# Redesigning a minibinder for a GIY-YIG nuclease superfamily protein

Our target is a GIY-YIG nuclease superfamily protein from Candidatus Lokiarchaeota.

Target sequence: MPLYYVYILKCENIKNGNVSLYTGSTQDLMKRFEQHRKGVGGAKYTRGKKLELVYFETHLTRSDVMKREYEIKSYTSSKKWEIVDEFQKKMEDSKSK

Starting binder: SEEELWEKLRVVHEEAIKLAEKAIEAAEKGEIDEALMLVAMILMEQIIDIFERNAKATKNPEFARELREYARELGEKLERFLKAYNQ

Structure prediction before any mutation:
Amino acid sequence: MPLYYVYILKCENIKNGNVSLYTGSTQDLMKRFEQHRKGVGGAKYTRGKKLELVYFETHLTRSDVMKREYEIKSYTSSKKWEIVDEFQKKMEDSKSK
Amino acid sequence: SEEELWEKLRVVHEEAIKLAEKAIEAAEKGEIDEALMLVAMILMEQIIDIFERNAKATKNPEFARELREYARELGEKLERFLKAYNQ
């Protein structure tokens, strides 16, 4: 699928329980999602951490996704959690009974 | 160019339908957990939105009609996916 995805991972350090957010981009969201679920393909940032995909956006062009990734990476931690929380609320609402 | 966009969105549609059909099959077999269901659902919704936004943006009525059909077709697959998951 010739689309681009910016995403955020919630990373919990296994040893000390510290939580951080990792922002990345990919052309294959499902592959990226499955990789972190299985713990395979561990990049340096993901090694030794419990990972959860907590946010993603879909973009038509590489230029658009790069601009958005840069913008998100420049956010404060508080702002990143705000967009994550809004996205997670949407997912929670989608679980409607 | 609009021609390049049209070709790109045609390919997006074809691959989104293939993704949806695989998701439906997996849901029918009980092979989709909640996390995967939510990711697949939201991804399909975002792709539908791409088709709809571009249908509104283009001045070419034939392209707009095609994009609205793409959105409708993927929307039908999404409904079948959710129905299969909830059974």

Every structure here is a model, and every effect on binding is predicted from those models rather than measured.

## Trial 1: A35E+I42A

We begin in the binder's second helix. A35 only grazes target F33 and R37, while I42 rests against target F56, F87 and M91. Computed binding goes up, and this becomes the parent sequence.

E35 now lies against F33 and forms a salt bridge with R37. A42 gives up F87, but binder M41 reaches target M91 and binder E45 hydrogen-bonds to target S94. The added charge pair may help, or the smaller side chain may let the helix settle; we cannot separate the two.

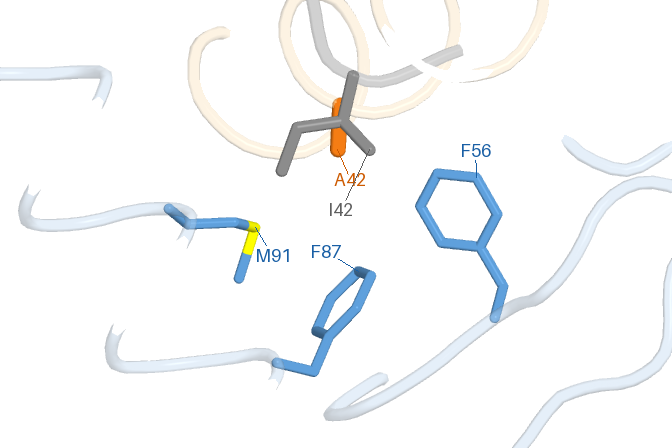
I42A beside target F56, F87 and M91, with the old side chain gray, the new one orange and the target's residues blue. These views use one predicted model apiece and draw its polar contacts as dashes; the text follows the consensus of the predictions, so the two can differ.

## Trial 2: M41N

Binder M41 lies along target M91, S94 and K95. With asparagine here, the calculation shows no real preference, so the parent sequence stays.

N41 trades those contacts for a hydrogen bond to S94, and binder E45 loses its own bond to that serine. The gains and losses may roughly cancel.

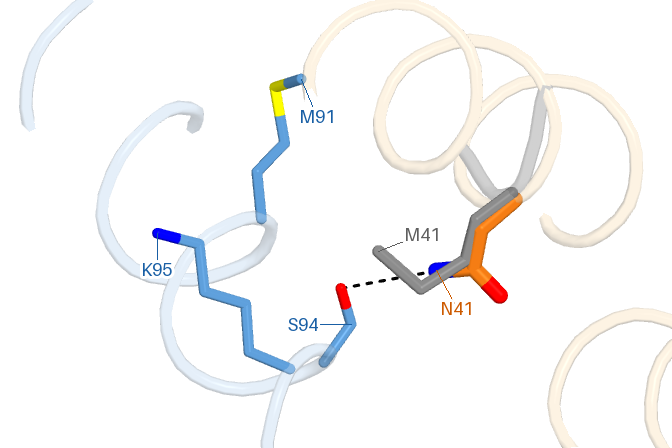
M41N with target M91, S94 and K95.

## Trial 3: L5H+Q46M

Binder L5, in the first helix, just brushes target L60. Q46, in the second, hydrogen-bonds to the backbone of target F56 and T58, and to the T58 side chain. The pair is strongly disfavored by the calculation.

H5 remains marginal. M46 touches target F56, E57, T58 and F87, but the hydrogen bonds are gone, and binder I50 loses target T58 and L60. Methionine cannot satisfy the polar groups along a strand as an amide can, which makes it the likelier cause.

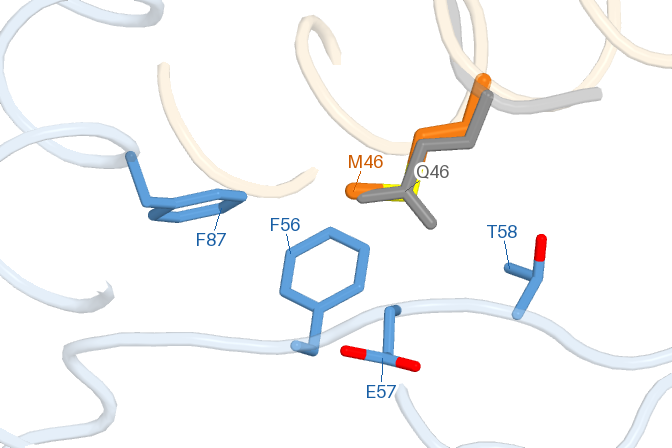
Q46M among target F56, E57, T58 and F87.

## Trial 4: L78A

L78 sits in the binder's third helix, with no lasting contact to the target. Computed binding holds level.

A78 makes no such contact either. Some contacts shift around binder M37 and M41, apparently at little net cost.

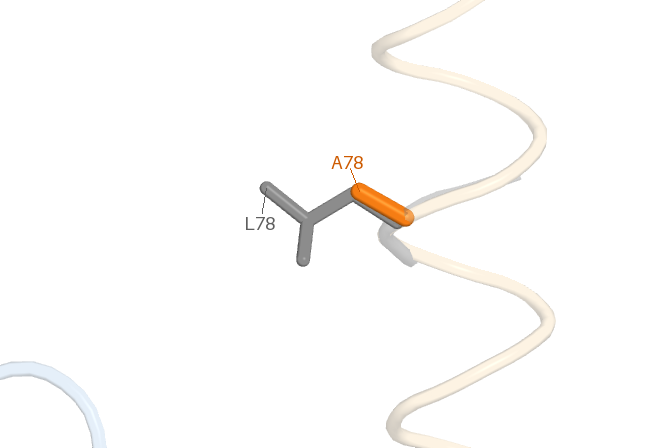
L78A, with no target residue near enough to draw.

## Trial 5: A16V

Binder A16, in the first helix, is only just within reach of target M1. The calculation is indifferent to valine here.

V16 does meet M1 more fully, but covering a chain end, which is often mobile, may be worth little.

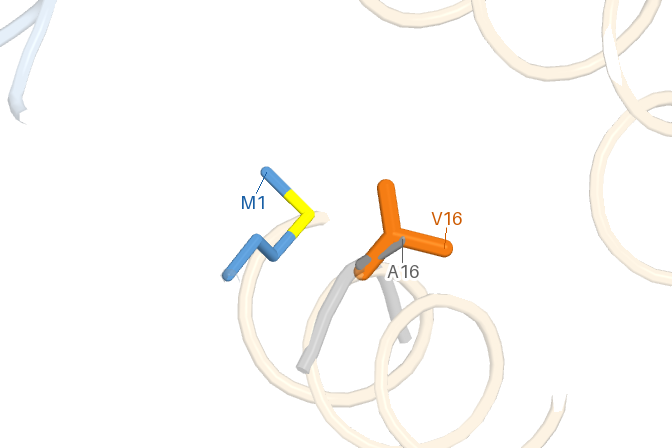
A16V next to target M1.

## Trial 6: A16F+L38Y

Again we replace binder A16, near target M1, along with second-helix L38, which leans on target M91 and K95. Computed binding is about the same.

F16 finds target L3. Y38 keeps the leucine's partners and hydrogen-bonds to target E92. Meanwhile, binder V11 and V12 lose target P2, so the aromatic rings seem to rearrange the interface without improving it.

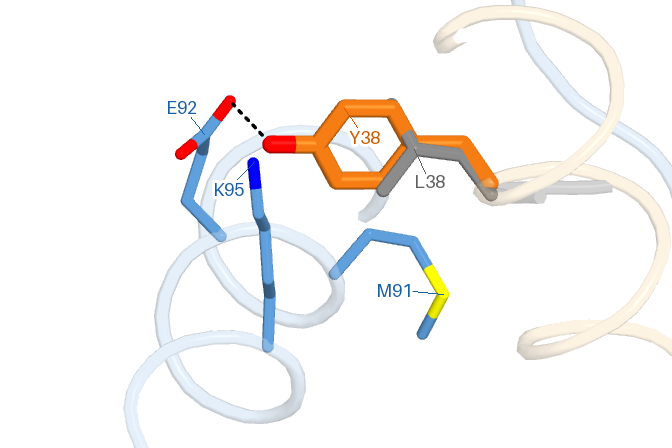
L38Y with target M91, E92 and K95.

## Trial 7: L5Q+E15D

Both replacements are in the binder's first helix, where L5 skims target L60 and E15 hydrogen-bonds to the backbone of target M1. The calculation finds little to choose between this and the parent sequence.

Q5 stays peripheral, and D15 preserves the hydrogen bond. A shorter acid appears able to do the same job.

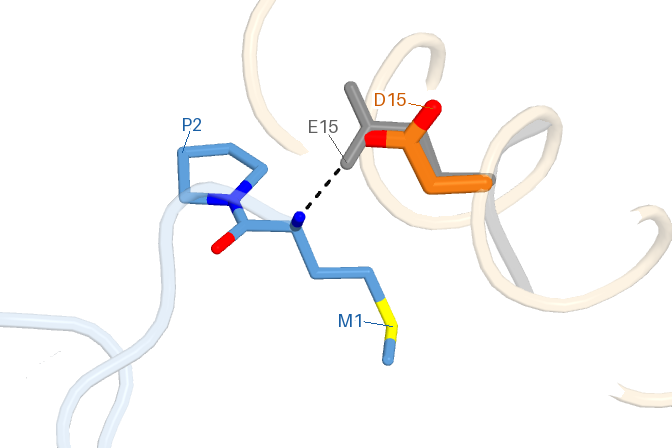
E15D beside target M1 and P2.

## Trial 8: K8V+N54V

Binder K8, in the first helix, touches target P2 and L60 and hydrogen-bonds to the L60 backbone. Binder N54, in the second, hardly reaches L60. Here computed binding goes down sharply.

Neither valine holds a contact with the target. Lysine has more to lose, so I suspect position 8: valine has neither its reach nor its hydrogen-bonding tip.

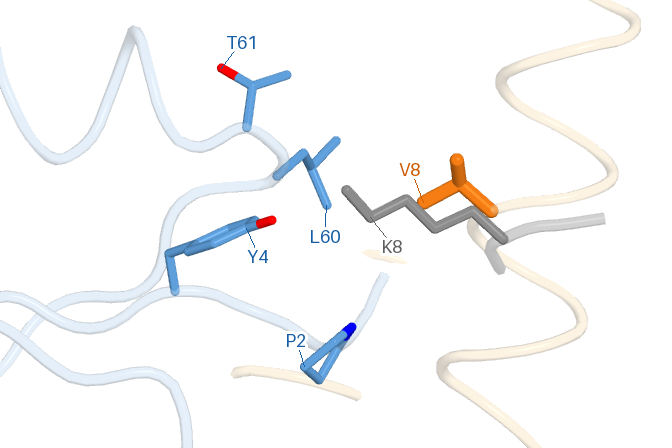
K8V near target P2, Y4, L60 and T61.

## Trial 9: K8F+D33Y

We return to binder K8, with its bond to target L60, and also replace D33, a binder loop residue salt-bridged to target R37. The calculation disfavors this heavily.

The model cannot place the binder reliably, so we have no new contacts to read. Both replacements swap a charge for a ring. Losing K8 is common to this trial and the previous one, which is suggestive, though neither isolates it.

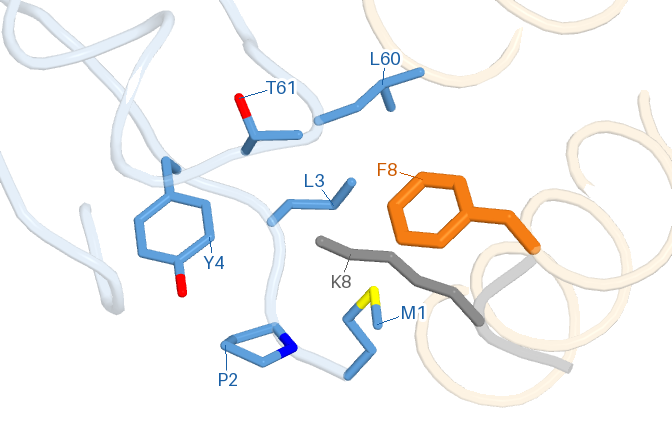
K8F with nearby target residues, including P2, L3 and L60.

## Trial 10: V39I+A42V

In the binder's second helix, V39 contacts target M30, F33 and L53, and A42 contacts target F56 and M91. Computed binding goes down.

I39 exchanges M30 for F56, and V42 adds target F87. Yet binder M37 loses target K95, and binder M41 loses M91. Extra bulk at either position may lift the helix away from these partners.

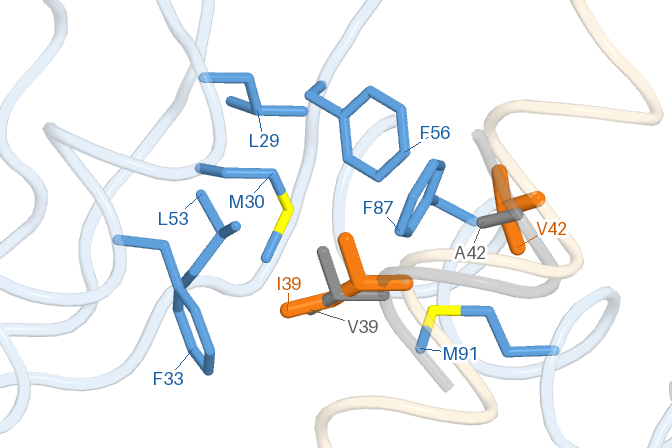
V39I+A42V against target residues including M30, F33, L53, F56, F87 and M91.

## Trial 11: E34D+A42L

Binder E34, early in the second helix, forms a salt bridge with target K95, while A42 faces target F56 and M91. This combination is disfavored by a wide margin in the calculation.

D34 seems too short to hold the bridge. L42 reaches target F87, but binder M41 again loses M91. Both may contribute. So far, isoleucine, valine and leucine at 42 all touch F87 and all trail the alanine design, though always alongside another difference.

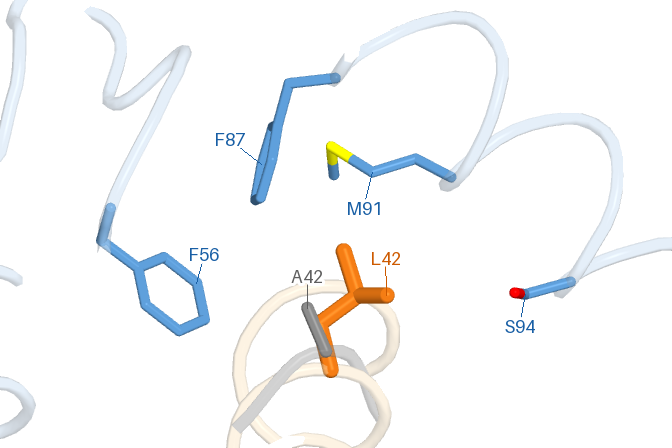
A42L with target F56, F87, M91 and S94.

## Trial 12: M41Q+I50W

Binder M41 meets target M91, S94 and K95; farther along that helix, I50 sits against target T58 and L60. Computed binding goes down steeply.

No dependable bound arrangement emerges, so contacts cannot explain this. Because position 41 tolerates asparagine, the likelier problem is a tryptophan too large for its site.

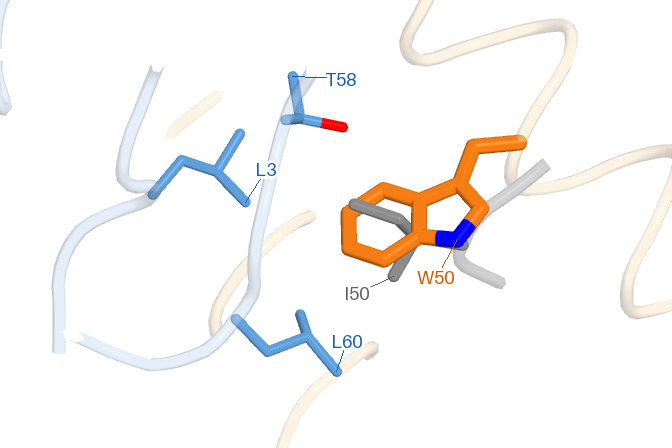
I50W near target L3, T58 and L60.

## Trial 13: D33S

Now the binder's loop residue D33, paired with target R37, is replaced alone. Computed binding scarcely moves.

S33 loses the salt bridge, and binder L36 picks up target M30. Binder E35 still pairs with R37, which may make the aspartate dispensable. That points further toward K8F in trial 9, although a tyrosine at 33 could bring problems of its own.

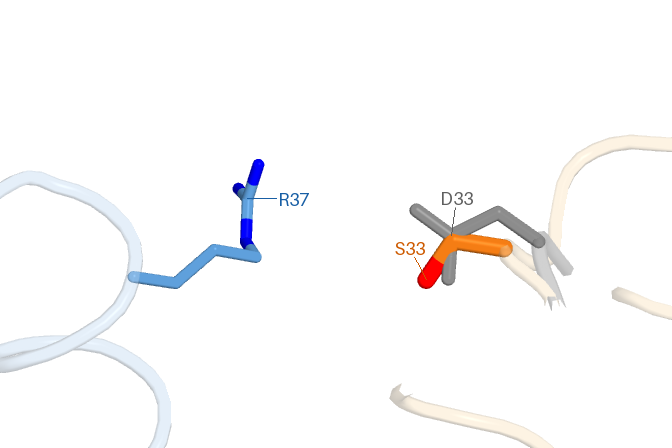
D33S beside target R37.

## Trial 14: A40L

Binder A40, in the second helix, makes no persistent contact with the target. Leucine is favored by the calculation, and we carry it into the parent sequence.

L40 reaches target M30 without costing any other contact. It probably extends the hydrophobic patch that binder V39 and L43 already form over this methionine. This time, a single replacement can take the credit.

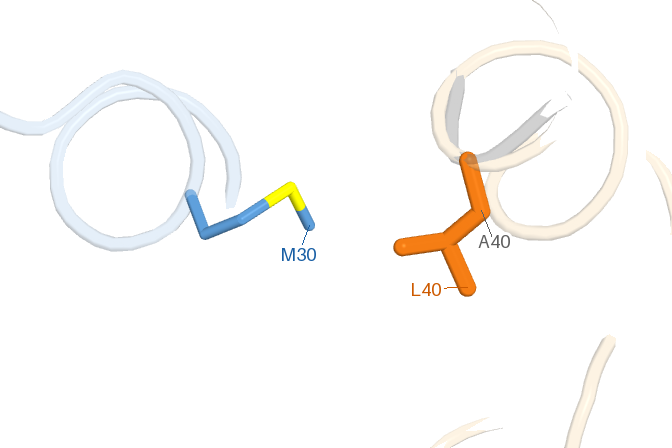
A40L next to target M30.

## Trial 15: N54A

Binder N54 lies at the fringe of target L60. Alanine leaves computed binding essentially unchanged.

A54 has no stable target contact, so the asparagine seems to contribute little. This strengthens our suspicion of K8V in trial 8, though valine at 54 is untested alone.

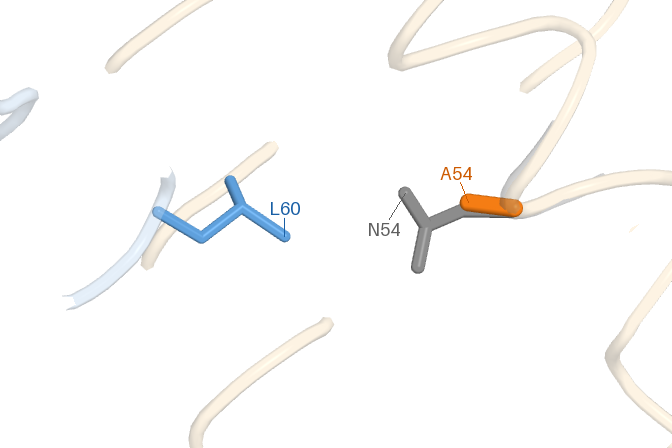
N54A near target L60.

## Trial 16: L9F

Binder L9, in the first helix, makes glancing contact with target L60. Phenylalanine is neither favored nor disfavored by the calculation, and we keep the parent sequence.

F9 does settle against L60, but the contacts don't explain why that brings no gain.

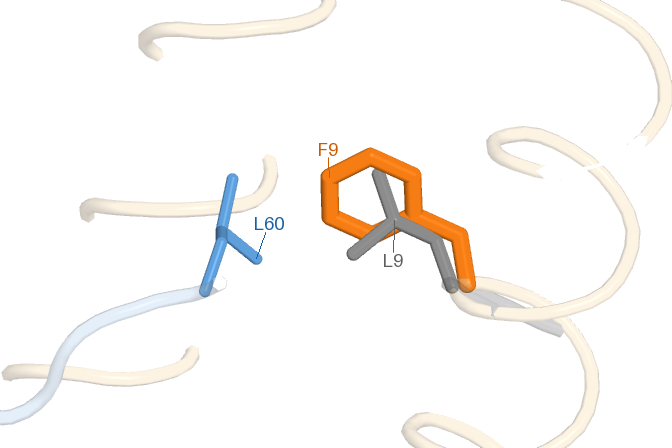
L9F beside target L60.

## What this target wants

The best design, from trial 14, carries A35E+A40L+I42A. Its modelled interface is confident, and its computed binding is far above that of the starting binder.

Final binder: SEEELWEKLRVVHEEAIKLAEKAIEAAEKGEIDEELMLVLMALMEQIIDIFERNAKATKNPEFARELREYARELGEKLERFLKAYNQ

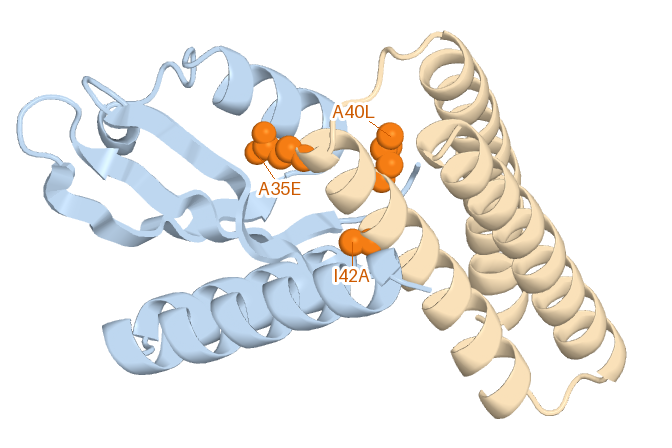
The final complex, with the target pale blue, the binder pale orange and the replaced side chains as orange spheres.

The predictions favor a hydrophobic second helix with closely fitted side chains: leucine at binder position 40 to cover target M30, valine at 39, a small alanine at 42 facing target F56 and M91, and isoleucine at 50. Binder L43, never varied, also lies in this patch.

They also favor polar groups with the right reach: binder Q46 for target F56 and T58, K8 for the target L60 backbone, and glutamates at 34 and 35 for target K95 and R37. Apart from L40, these preferences are inferred from paired replacements.

On these predictions, avoid bulk at binder positions 39, 42 and 50, shortening E34, or exchanging K8 or Q46 for hydrophobic residues. Positions 9, 16, 33, 41, 54 and 78 each tolerate a replacement, and extra contact from the first helix brings no computed gain.